Substitutions in a minibinder against an Arthrobacter solute-binding protein

The target is a solute-binding protein family 3/N-terminal domain-containing protein from Arthrobacter.

Target sequence: MRVYGEIVNGSQKTLILALAMLLLLSACGGNYPADPYGTLQRATGGSLRVGVAQNEPFTSVVGSRPSGLEVDLIREYAERIGAEVQWETDGEDDLMEELSHGELDVVIGGITEHTPWKTEVGLTNPYATTTNAGGEQEKHVLAIRKGENAFLMDLERFLEGKELPI

Starting minibinder sequence: SFEELIAVAFQIARLETKLAEVEILLRFLLAMREQNPGGDSEEAREIEEEIEAAERKIERLKRRIERARRKYRELAAQ

In silico complex, binder last:
Amino acid sequence: MRVYGEIVNGSQKTLILALAMLLLLSACGGNYPADPYGTLQRATGGSLRVGVAQNEPFTSVVGSRPSGLEVDLIREYAERIGAEVQWETDGEDDLMEELSHGELDVVIGGITEHTPWKTEVGLTNPYATTTNAGGEQEKHVLAIRKGENAFLMDLERFLEGKELPI
Amino acid sequence: SFEELIAVAFQIARLETKLAEVEILLRFLLAMREQNPGGDSEEAREIEEEIEAAERKIERLKRRIERARRKYRELAAQ
Repeated sequence: MRVYGEIVNGSQKTLILALAMLLLLSACGGNYPADPYGTLQRATGGSLRVGVAQNEPFTSVVGSRPSGLEVDLIREYAERIGAEVQWETDGEDDLMEELSHGELDVVIGGITEHTPWKTEVGLTNPYATTTNAGGEQEKHVLAIRKGENAFLMDLERFLEGKELPI
Repeated sequence: SFEELIAVAFQIARLETKLAEVEILLRFLLAMREQNPGGDSEEAREIEEEIEAAERKIERLKRRIERARRKYRELAAQ
């Protein structure tokens, strides 16, 4: 006697419930800060791509490995998120162009909130203030790819309470 | 505008020059690696890191040149 299987409704109900649960999870994520390009998730436990422009004492690109106050800050952040840093050194304009197209995750180099790139890149809130030679205060920021808001918020949370020894 | 077209043309020339410079650097680094077969020394690791960085920079420069050439064609068609 052959037993012809009718479609097992319990299996279909389980699949339908799993699909519904997946849809509910997607809907819950729709209004939270997002990374359209997945920067935070990719960098966490992975690689963080950092462009470094020369601007002492914030950054120095003399030699094969970058150094400076902002380099140290990035190393600390990378350690916190379990990332290895890929350092890329160049002139600021070249780095910012690369950042705007997703070739880099962060650009550092004593960047101020008055950077001419503020319409092309994302900027952190100022994390430090210095006084320039003309007596004007300059508010320092880090640059990220525009629209990577989860990454931006995580980086800004790390920067809270950081002080440059200047 | 014509000013934008000229600016992009200069950018392309500058990027192509930089690409050639990095390609020359990479050839030099590869030659250094071939002359230094001690794979675990600090110097050998630094050479490998520099090779990898140069290779990444070459690929980024190629993409930037392609984007700049595309922008040039778009401006020239206006």

Every structure described here, and every conclusion about binding, comes from computational prediction rather than measurement.

Step 1. With R14Y, in helix 1 of the binder, computed binding goes up. The original arginine forms a salt bridge with the target's D94, whereas tyrosine hydrogen-bonds to that aspartate and also rests against it. A rigid ring that adds surface contact while keeping a polar link seems to be worth more here than a positive charge. This variant becomes the current lead.

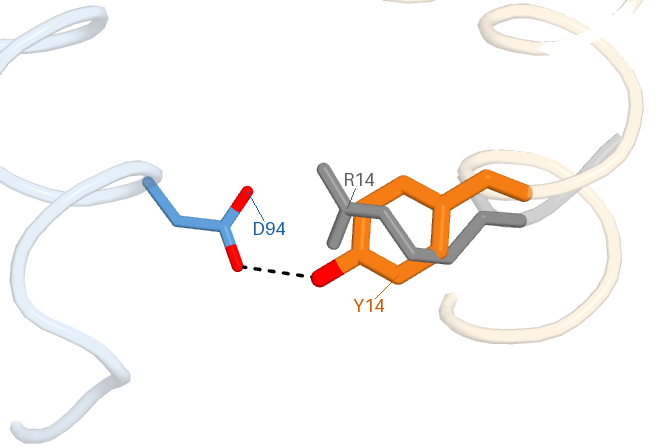
R14Y beside the target's D94, with the old side chain in gray, the new one in orange and the target residue in blue. Here and below, any dashes link polar atoms that lie close in one sampled model; the text follows the consensus of the predictions, so the two can differ.

Step 2. K57E, in helix 2, is predicted to bind far worse than the current lead. The lysine donates a hydrogen bond to the backbone of the target's T89 and pairs with the carboxylate of D90. Glutamate can do neither and would probably be repelled by D90, although the variant has no reliable binding pose in which to check this. K57 stays.

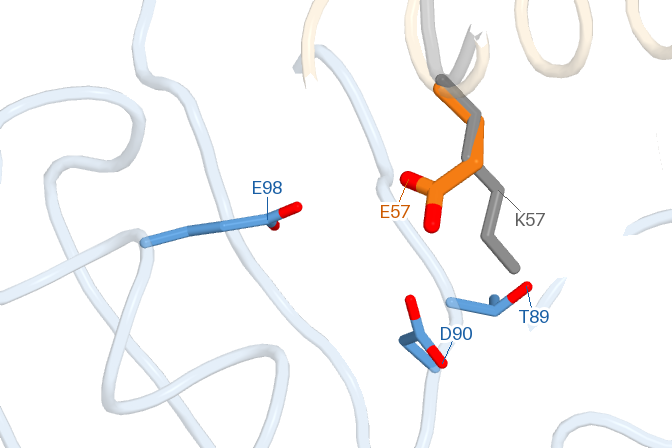
K57E overlaid on the current lead's pose, with target residues T89, D90 and E98.

Step 3. E50R, also in helix 2, makes predicted binding much weaker. The glutamate lies against the target's S64, while the arginine finds no lasting partner. Elsewhere, the binder's Q11 gains a hydrogen bond to the target's E97, and its R64 stops packing against D94. A long cation may be ill suited to a loop that carries the target's own R65, but the contacts only partly account for so large an effect. E50 is retained.

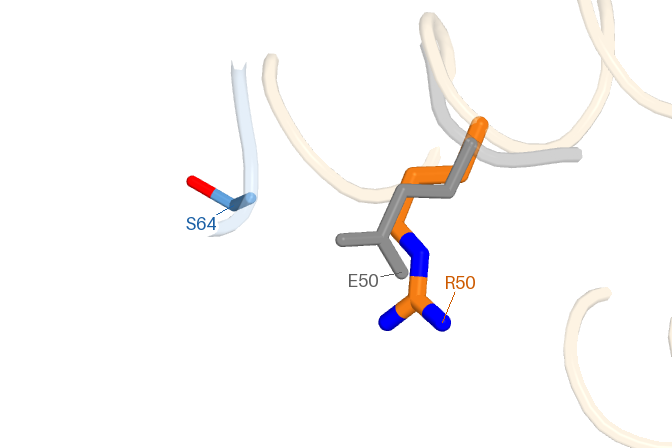
E50R and the target's S64.

Step 4. The helix 1 substitution E21A gives a better predicted binder. Neither side chain touches the target consistently, so the contacts do not explain the gain. Removing a negative charge may ease the approach to an acidic surface, or alanine may stabilize the helix. The current lead now carries R14Y + E21A.

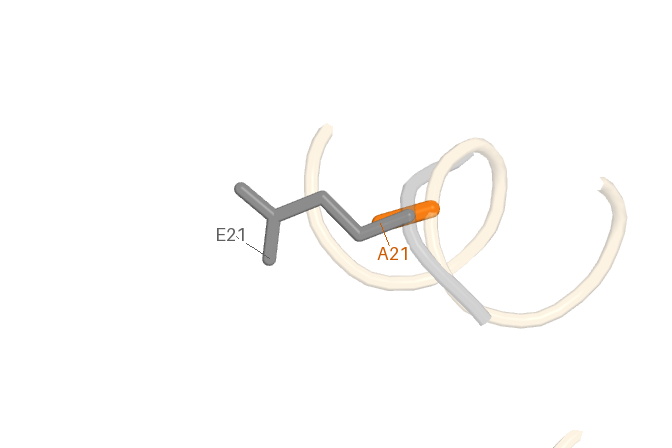
E21A on the binder, with no target residue close enough to be drawn.

Step 5. Computed binding goes down sharply with Y14Q. Glutamine keeps neither the tyrosine's hydrogen bond to the target's D94 nor its packing there. Helix 2 contacts shift too: R63 gains packing against the target's E103, while R60 loses its own and R64 no longer rests on E97. Since arginine and tyrosine reach D94 and the shorter glutamine does not, hydrogen-bonding ability appears insufficient without length or bulk. Y14 remains.

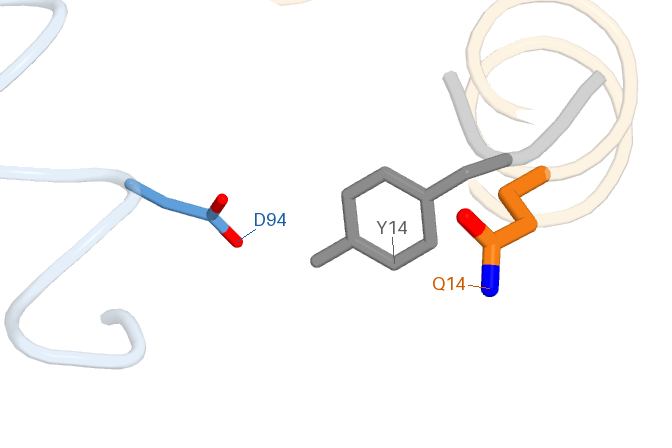
Y14Q and the target's D94.

Step 6. R56Y, in helix 2, is computed to be strongly unfavorable. The arginine lies along Q86 and E88 in a target strand and forms a salt bridge with E88. With tyrosine, the complex cannot be placed with confidence. The exchange that helps at position 14 thus does not transfer, perhaps because this site depends on the charge pair. The current lead is unchanged.

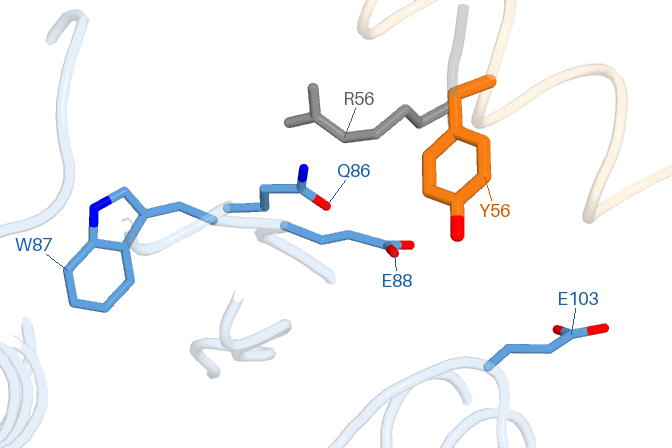
R56Y with target residues Q86, W87, E88 and E103.

Step 7. E46K, in helix 2, leaves predicted binding about the same. The glutamate hydrogen-bonds to the target's S64 and packs against R65; the lysine gives up the hydrogen bond but leans on both residues. Tolerance of a charge reversal suggests that this position contributes little electrostatically. With nothing gained, the current lead keeps E46.

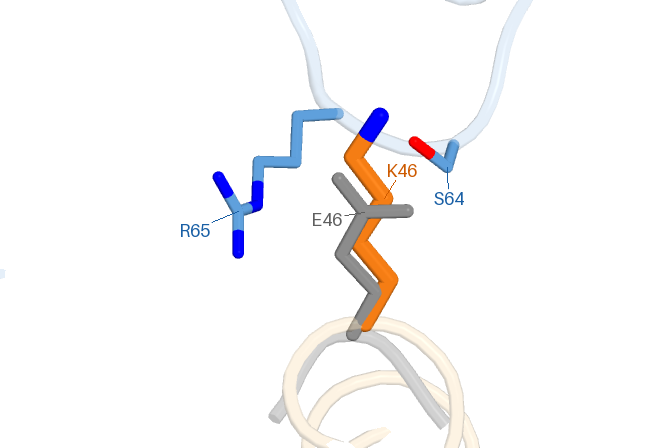
E46K with target residues S64 and R65.

Step 8. The R63A variant is a much poorer predicted binder. From helix 2, the arginine forms a salt bridge with E103 in a target loop, which alanine only grazes. The binder's R60 and R67 also contact E103, but they apparently cannot make up for the missing charge and reach. R63 is kept.

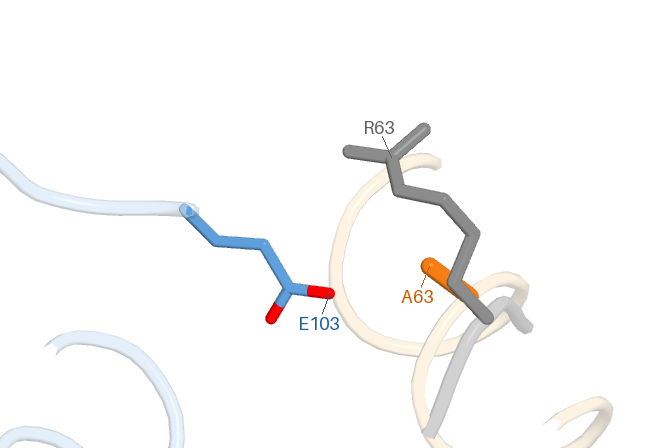
R63A and the target's E103.

Step 9. Predicted binding is far weaker with R64K, in helix 2 of the binder. The arginine packs against the target's helical residues D94, E97 and E98 and forms salt bridges with all of them. Lysine preserves the charge, yet no dependable pose emerges. The likely difference is arginine's broad guanidinium group, which can donate hydrogen bonds in several directions across a cluster of carboxylates. The substitution is not carried forward.

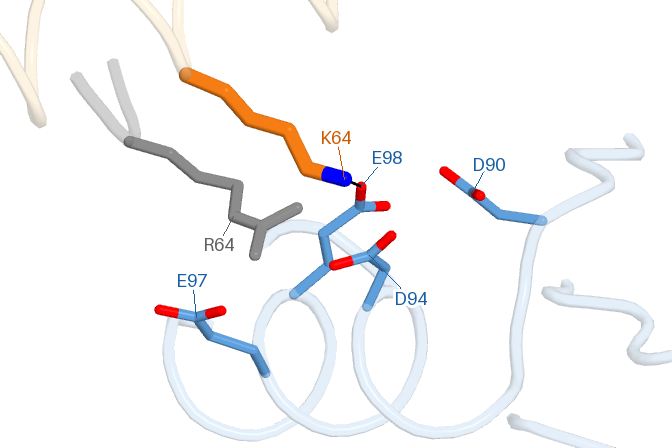
R64K with target residues D90, D94, E97 and E98.

Step 10. R56E is predicted to bind much worse. The arginine's contacts with the target's Q86 and E88 disappear, and glutamate makes no stable ones in their place. The binder's E49 also loses its salt bridge to the target's R65, and R60 loses its packing against E98 and E103. Together with step 6, this suggests that a positive charge opposite E88 helps seat the rest of helix 2. R56 stays.

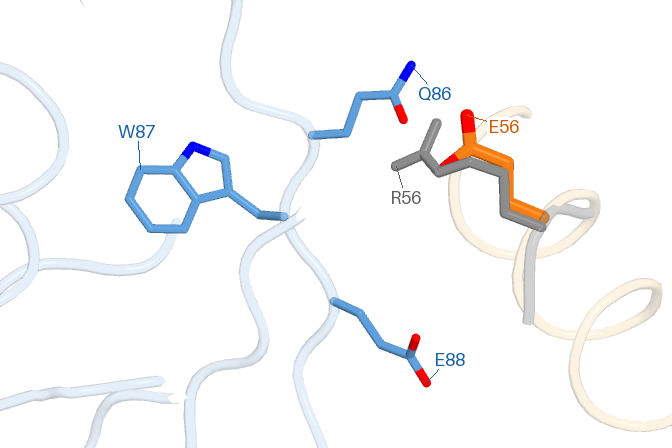
R56E with target residues Q86, W87 and E88.

Step 11. Computed binding goes down steeply with R64E. In place of the arginine that bridges the target's D94, E97 and E98, the binder offers another carboxylate, and its pose becomes uncertain. Repulsion is plausible, but the lysine result indicates that losing arginine is costly even without it. The current lead stands.

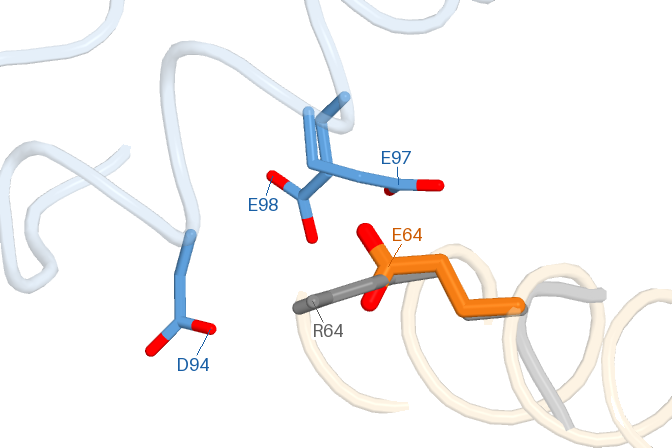
R64E overlaid on the current lead's pose, with target residues D94, E97 and E98.

Step 12. R64N is computed to be highly unfavorable and yields no trustworthy pose. Asparagine is neutral and probably too short to span the target's D94, E97 and E98 as arginine does. The positive, negative and neutral replacements all point to a need for arginine's combination of charge, length and shape, and R64 is retained.

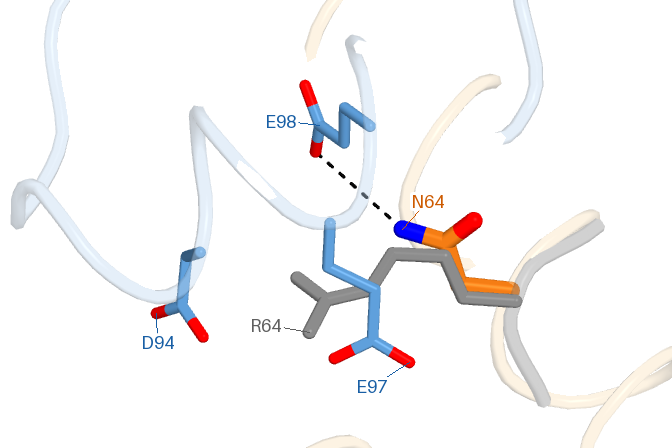
R64N with target residues D94, E97 and E98.

Step 13. R67N, further along helix 2, gives a poorer predicted binder. The arginine forms salt bridges with the target's E97 and E103 and lies against H101. Asparagine holds none of these, and the binder's R64 also loses its packing on D94. The penalty is milder than at position 64, possibly because R67 sits nearer the edge of the interface. R67 stays.

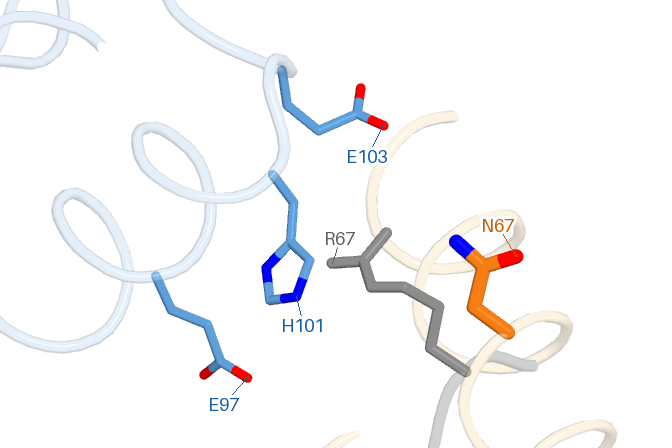
R67N with target residues E97, H101 and E103.

Step 14. With Q11H, in helix 1, predicted binding is stronger. The glutamine has no persistent contact in the current lead, whereas histidine hydrogen-bonds to the target's E97. The binder's R67 gives up its salt bridge to E97, but the exchange is favorable overall, perhaps because the less flexible histidine holds its donor in position. The current lead becomes Q11H + R14Y + E21A.

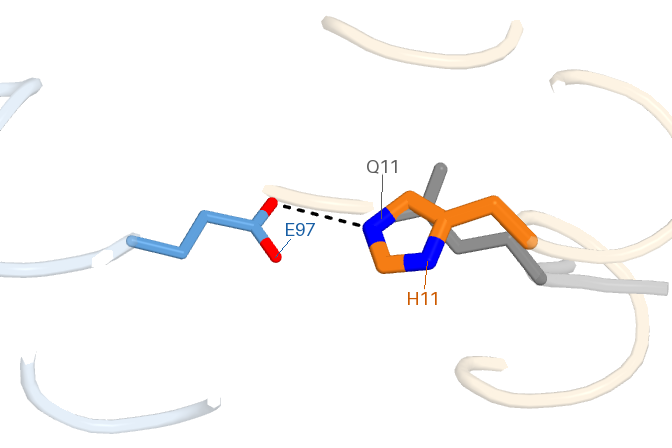
Q11H and the target's E97.

Step 15. K57R is predicted to bind far worse. Arginine keeps the salt bridge with the target's D90 but loses the lysine's hydrogen bond to the T89 backbone. As with glutamate in step 2, the missing piece may be lysine's compact ammonium group, which can serve both partners at once. K57 is retained.

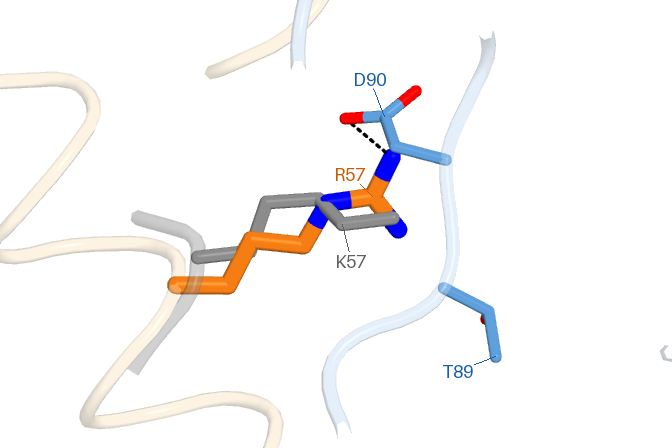
K57R with target residues T89 and D90.

The best design overall is Q11H + R14Y + E21A, which has a confidently modelled interface and is predicted to bind far better than the starting minibinder.

Final sequence: SFEELIAVAFHIAYLETKLAAVEILLRFLLAMREQNPGGDSEEAREIEEEIEAAERKIERLKRRIERARRKYRELAAQ

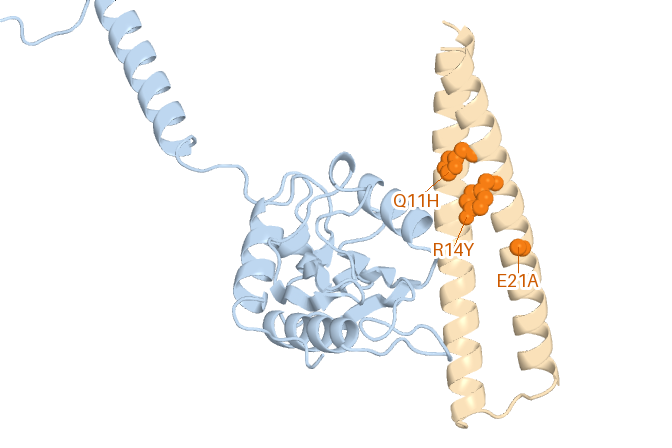
The final complex, with the target in pale blue, the binder in pale orange and the side chains that differ from the start as orange spheres.

Against this largely acidic site, the predictions favor a row of specific basic residues on binder helix 2: R56 opposite the target's E88, K57 at T89 and D90, R63 at E103, R64 across D94, E97 and E98, and R67 at H101 and E103. The binder's R60 also pairs with E88 and E98, its K18 with D90 and D94, and its E42 and E49 with the target's R65, although none of these is tested by substitution. On helix 1, the predictions favor hydrogen-bonding rings, H11 for E97 and Y14 for D94, and alanine over glutamate at position 21. Position 46 accepts glutamate or lysine. They argue against neutralizing or reversing the helix 2 cations, placing glutamine at position 14 or arginine at position 50, and treating lysine and arginine as interchangeable: position 57 calls for lysine, and position 64 for arginine.